The target is a bacterial transcription regulator PadR N-terminal domain-containing protein.

Target sequence: MKPFNIEISNLSKNCNEALILAILSEEKKHGYQIALEVEERSGGMFKFNHGTLYPILHKLEKDGLVTGTWEEESIKRKRKYYSLSNKGKEYLAGQQAGWQNFFRAFFEIMGKGIR

Starting minibinder: SMSEEELEREAMLFFLAQLNRQPGGDLEEIRRDPPSFEEDEAFIAEVKPELPPAERRRLAEVVQRVTEAFLALLERQRRRAAQ

Co-folded model of the target and the binder:
Amino acid sequence: MKPFNIEISNLSKNCNEALILAILSEEKKHGYQIALEVEERSGGMFKFNHGTLYPILHKLEKDGLVTGTWEEESIKRKRKYYSLSNKGKEYLAGQQAGWQNFFRAFFEIMGKGIR
Amino acid sequence: SMSEEELEREAMLFFLAQLNRQPGGDLEEIRRDPPSFEEDEAFIAEVKPELPPAERRRLAEVVQRVTEAFLALLERQRRRAAQ
């Protein structure tokens, strides 16, 4: 896997994608579940609403990073579930490595050793 | 109490959370109206109400410095793009 290059212009995009992919790495979920779990597991630190979440999911699906499947919950009710693809797993690993490298470099500049 | 590494990790997360709450994740919006120390402290208290006040203040100080560092990096990037 290749570490992603995290740049200032991509911070929010890369963070939001990583959060969604990390939630999906455990099991498939529909979009409402993804939003709830991000908010719950971050203690309210991170949030998604309808207008921000679904365009990201659409892009991730278009890029082959997640797979959407329609499942019937009951008669006359269906719901789209998202699951992490194999490409998505590699992408998430690259993001995780990229964030680790970014954090390290950033805090070395700010850190105690700069004196 | 948090180690220096834990403070840095948490502070970065709080900074990224502020971007998550901005429409379009706009660092320019933060540059125009950066959170005050008191606003950072309040956000930390909302998310981590169990954190002792002294630790909350320590974390807020690091969040302030992280924000300043990102704004400085943004300014450098803008100058480079203008060349």

All structures and binding changes here are computed, not measured.

In the first trial, introducing G25→A + L74→F into the binder leaves predicted binding about the same. F74, on helix 4, packs against target I8, which leucine only grazed, while loop residue 25 still just brushes target S12. The extra contact brings no clear benefit, so the starting design remains the template.

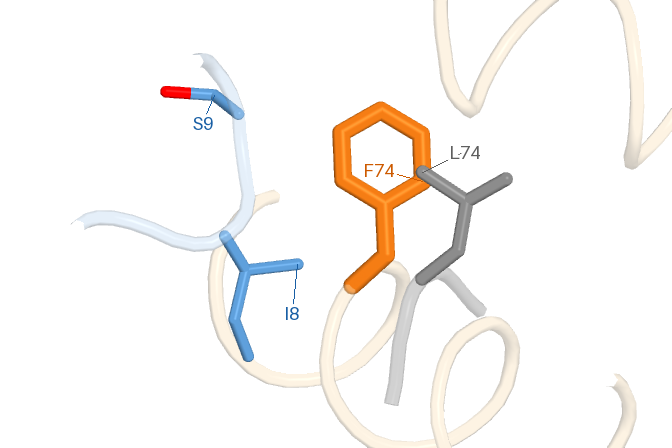
Binder L74→F beside target I8 and S9, with the old side chain gray, the new one orange and target residues blue. These views use one predicted model apiece and draw its polar contacts as dashes; the discussion ignores those that don't recur across predictions.

The outcome of E8→N + L16→Y is a less stable modelled complex. Both sit on helix 1 and keep their partners: target F107 for position 8, and target L11, C15, F46 and W99 for position 16. That greasy pocket may suit tyrosine's bulk and hydroxyl poorly, though neither substitution is tested alone.

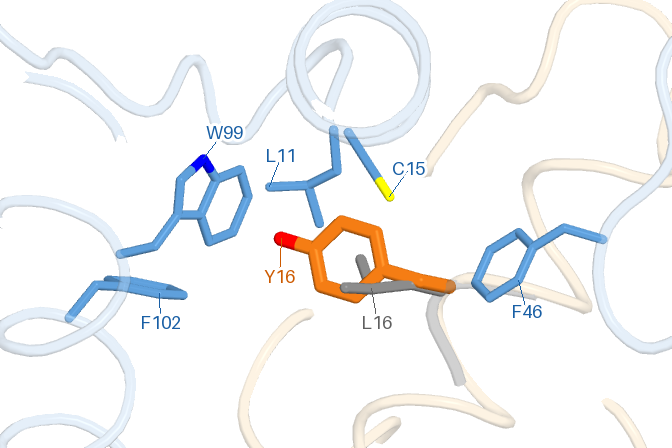
Binder L16→Y among target L11, C15, F46, W99 and F102.

The verdict on E8→Q + G25→Q is improved predicted binding. Q8 lies against target F107 as glutamate did, but without a charge next to the ring, and Q25 hardly reaches target S12. Elsewhere, binder R21 gains a hydrogen bond to the backbone of target M45, and binder P23 and F70 pick up target T52 and I8. The credit cannot be divided, and both substitutions enter the template.

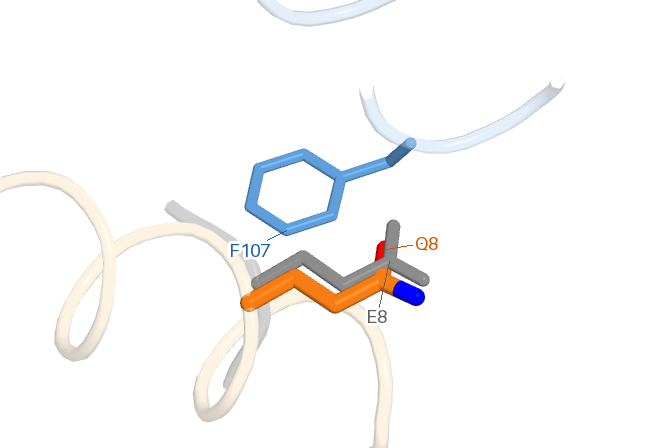
Binder E8→Q beside target F107.

Against this template, A17→V is predicted to bind far worse. Alanine on helix 1 packs against target M45 and F46, whereas the valine variant has no reliable placement on the target. The spot is probably too tight for a branched side chain.

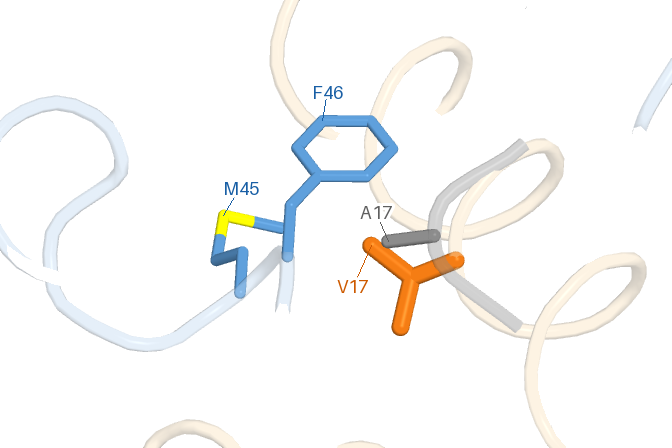
Binder A17→V beside target M45 and F46.

Modelling suggests that with N20→Q the binder gains affinity. This helix 1 residue keeps its hydrogen bonds to target N16 and the backbone of target K47, though it gives up packing on target F46. Binder Q25 now also bonds to target N16, while some packing shifts elsewhere. The longer amide may reach its partners more comfortably, and Q20 joins the template.

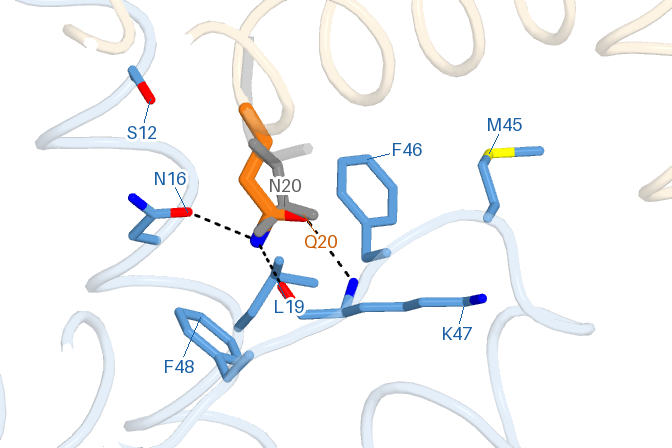
Binder N20→Q among target S12, N16, L19, M45, F46, K47 and F48.

With Q77→E introduced, computed affinity falls. Glutamine on helix 4 rests on target I8, but glutamate scarcely touches it, and binder L16 loses target C15. A charge is probably a poorer neighbour for the isoleucine than a neutral amide.

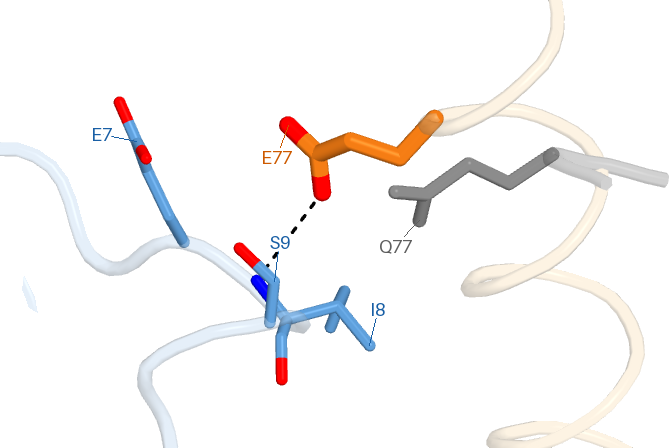
Binder Q77→E near target E7, I8 and S9.

If Q25→G + F70→I + L74→Y is introduced, binding is expected to improve. Restoring glycine removes the loop's hydrogen bond to target N16. On helix 4, I70 keeps target I8, L11 and F106 but releases F102, which binder M12 now contacts, and Y74 takes over leucine's packing on target I8. The hydrophobic side chains may fit together better, but no single substitution can be credited. All three are carried into the template.

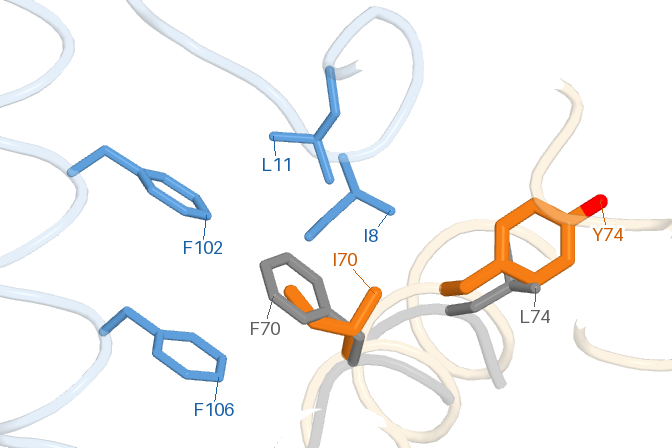
Binder F70→I + L74→Y with target I8, L11, F102 and F106.

M12→R greatly destabilizes the predicted complex. Methionine on helix 1 nestles among target F102, F103, F106 and F107, while arginine holds only F103, and binder I70 loses target I8 and L11. This aromatic cluster appears to need a flexible nonpolar partner and offers nothing to neutralize a buried charge.

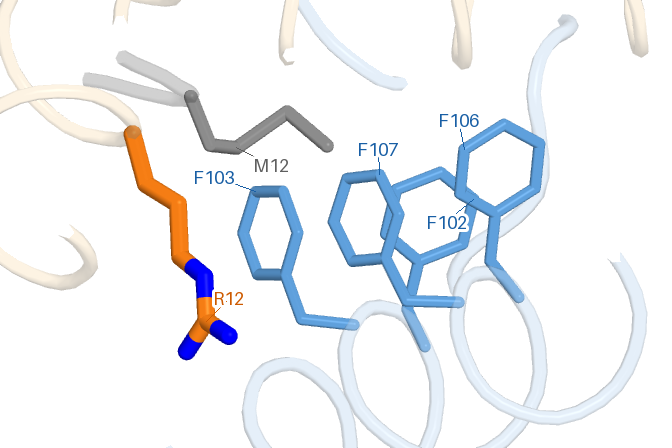
Binder M12→R against target F102, F103, F106 and F107.

For L16→R + A17→H, the verdict is sharply reduced predicted binding. The original pair covers target L11, C15, M45, F46 and W99, and the variant finds no dependable binding position. A charge in the leucine's pocket or a ring in the alanine's narrow space could each be responsible.

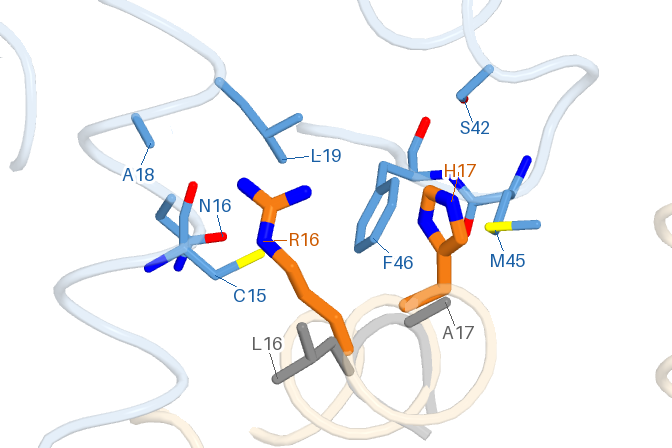
Binder L16→R + A17→H, laid onto the template's pose, near target C15, N16, A18, L19, S42, M45 and F46.

Compared with the template, R65→W + L73→Y comes out worse in the model. On helix 4, W65 extends arginine's contact with target M110 to F107 and I114. However, Y73 keeps only target I8 and loses F106, and binder V66 loses target M110. The new packing at the edge may not repay the loss of these more central contacts.

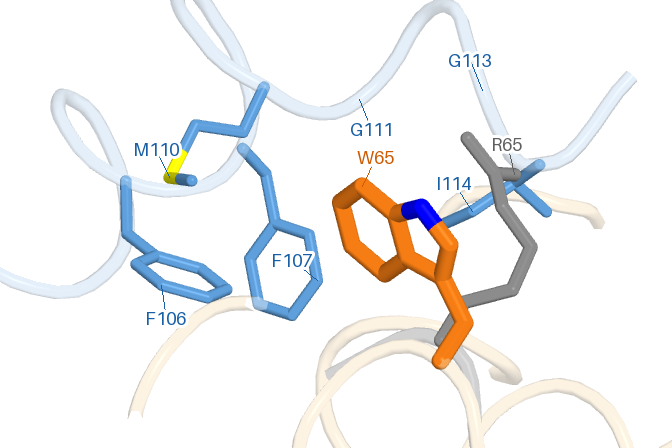
Binder R65→W near target F106, F107, M110, G111, G113 and I114.

Modelling indicates that Q20→K + I70→F costs the binder much of its affinity. K20 keeps the bond to the backbone of target K47 and lies against target N16, L19 and F48, but loses the hydrogen bond to N16 and the packing on F46. F70 trades target I8 for F102. Losing the amide is a plausible cause, although the change at position 70 may contribute.

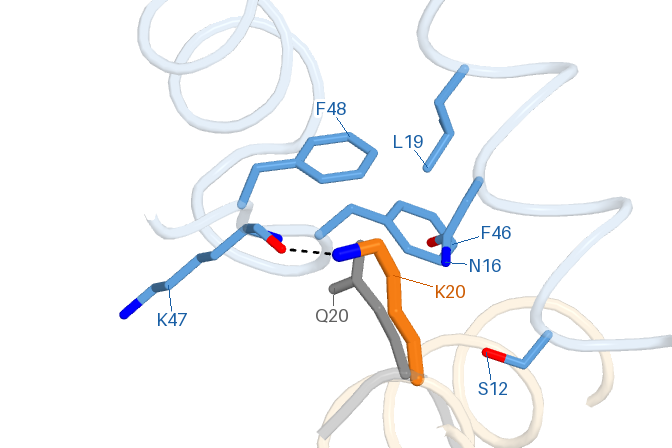
Binder Q20→K among target S12, N16, L19, F46, K47 and F48.

With R9→Y + F14→P + L27→Y, predicted affinity falls steeply. Y9 loses arginine's contact with target F103, while P14 still meets target M45 and Y27, on helix 2, still meets target I8. Binder M12 and V66 both lose target F107. Proline may distort helix 1, which carries much of the interface, but its effect is not isolated.

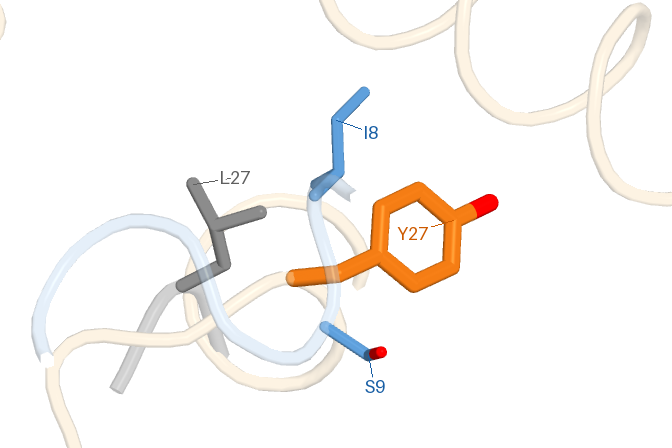
Binder L27→Y beside target I8 and S9.

If A17→R + R21→Y is introduced, binding is expected to weaken greatly. In the template, R21 on helix 1 hydrogen-bonds to the backbone of target G44 and M45, whereas Y21 makes no lasting contact. R17 takes over those bonds but loses alanine's packing on target F46 and, like R21 before it, sits near the positive target K47. Preserving the bonds seems insufficient without the close fit at position 17.

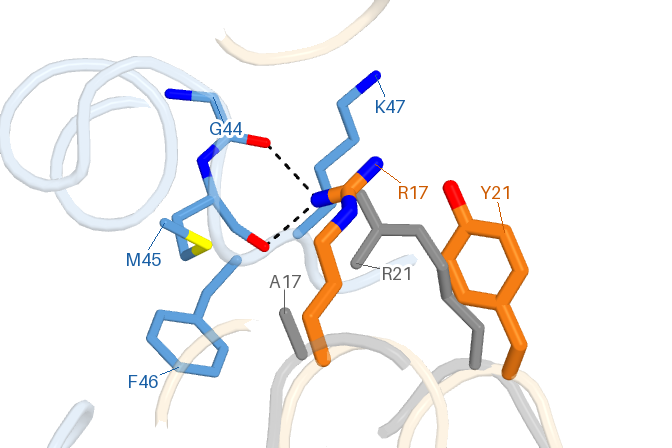
Binder A17→R + R21→Y beside target G44, M45, F46 and K47.

The outcome of L16→S + R21→M + G25→N is a far less stable computed complex, with no trustworthy placement of the binder. Serine is too small and polar to fill the pocket at target L11, C15, F46 and W99, and methionine cannot make arginine's bonds to the target backbone. These seem likelier causes than position 25, where glycine only grazed target S12.

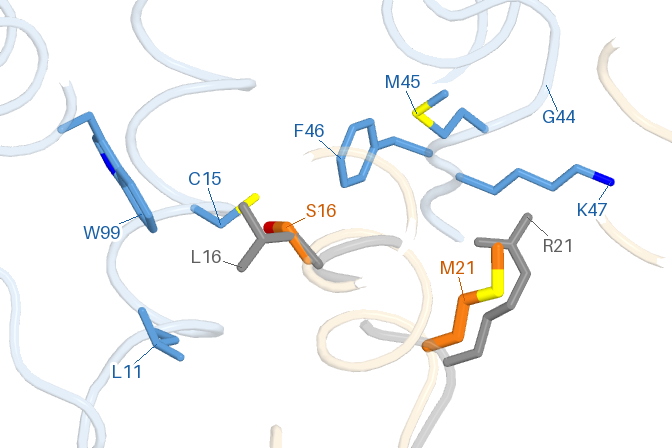
Binder R21→M + L16→S, laid onto the template's pose, near target L11, C15, G44, M45, F46, K47 and W99.

The verdict on Q8→N + R65→H is essentially unchanged predicted binding. N8 still lies on target F107, and H65 keeps just a slight touch of target M110, where arginine packed. Both positions look fairly tolerant, which hints that Y16 was the costly part of the earlier E8→N + L16→Y. The template stays as it is.

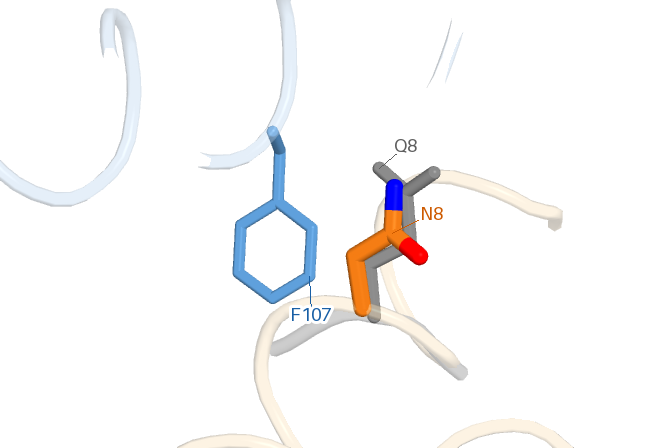
Binder Q8→N beside target F107.

Relative to the template, M12→A + I70→F + A81→E is predicted to bind worse. A12 keeps target F103 and F107 but no longer reaches F102 or F106. F70 adds F102 to isoleucine's contacts, apparently without making up for the missing methionine. Position 81, late in helix 4, has no steady target contact with either residue.

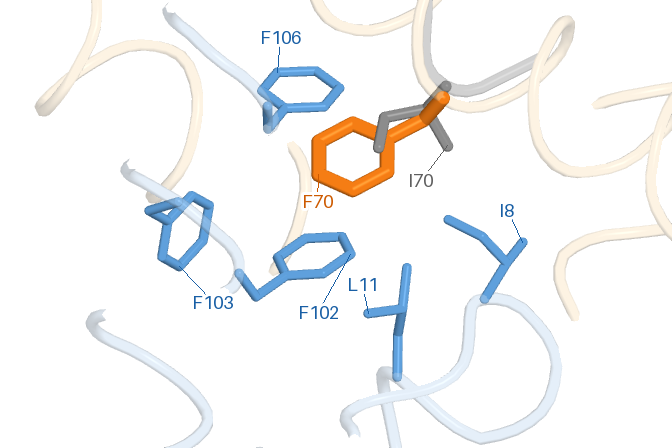
Binder I70→F among target I8, L11, F102, F103 and F106.

Modelling suggests that with M12→A + Q20→N + I70→F the binder suffers a large loss of affinity. A12 and F70 pack as in the previous trial. N20 keeps glutamine's contacts with target N16, F46 and K47, though binder R21 loses its bond to the backbone of target M45. The deeper drop points to the shorter amide, in line with the earlier gain from N20→Q, but its own contacts do not explain why.

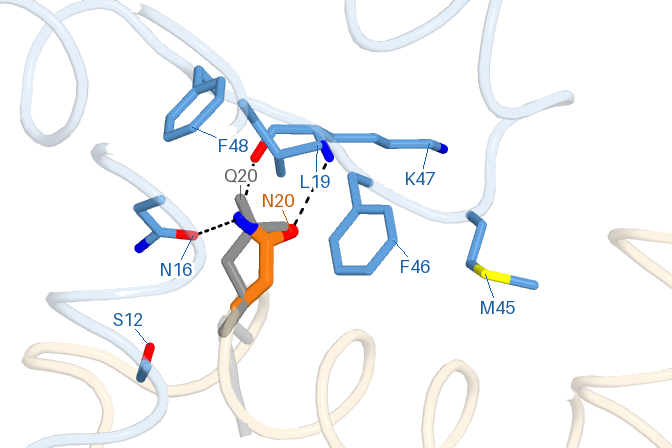
Binder Q20→N among target S12, N16, L19, M45, F46, K47 and F48.

The best design overall is the template from the seventh trial, which differs from the start by E8→Q + N20→Q + F70→I + L74→Y. It is predicted to bind far better than the starting design, with a confidently modelled interface.

Final sequence: SMSEEELQREAMLFFLAQLQRQPGGDLEEIRRDPPSFEEDEAFIAEVKPELPPAERRRLAEVVQRVTEAILALYERQRRRAAQ

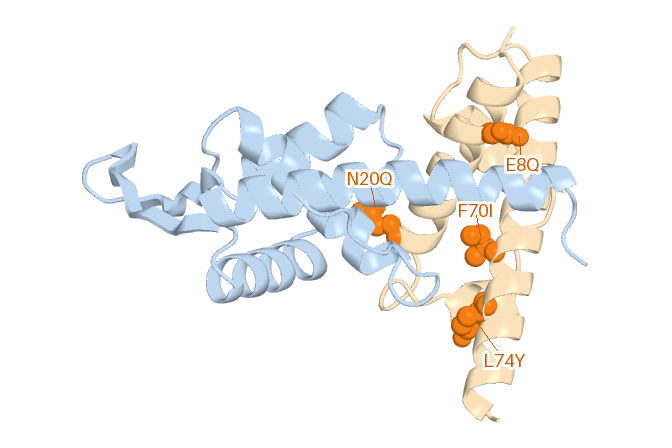
The final complex, with the target pale blue, the binder pale orange and side chains that differ from the start as orange spheres.

The predictions favor a closely fitted hydrophobic face on binder helices 1 and 4. On helix 1, that means methionine at 12 for the target's phenylalanine cluster, leucine at 16 for the pocket of target L11, C15, F46 and W99, and a small alanine at 17 against target M45 and F46. On helix 4, binder V66, A69, I70 and L73 surround target F106, with I70, L73 and Y74 covering target I8.

At the polar edge, the predictions favor glutamine at binder position 20, bridging target N16 and the K47 backbone, and arginine at 21, bonding to the backbone of target G44 and M45. Binder positions 8, 25 and 65 appear more forgiving, with a neutral amide at 8 in the best design. They disfavor charge at binder positions 12 and 77, anything larger than alanine at 17 and, judging from combined substitutions, a shortened side chain at 12, polar or bulky replacements at 16 and proline within helix 1.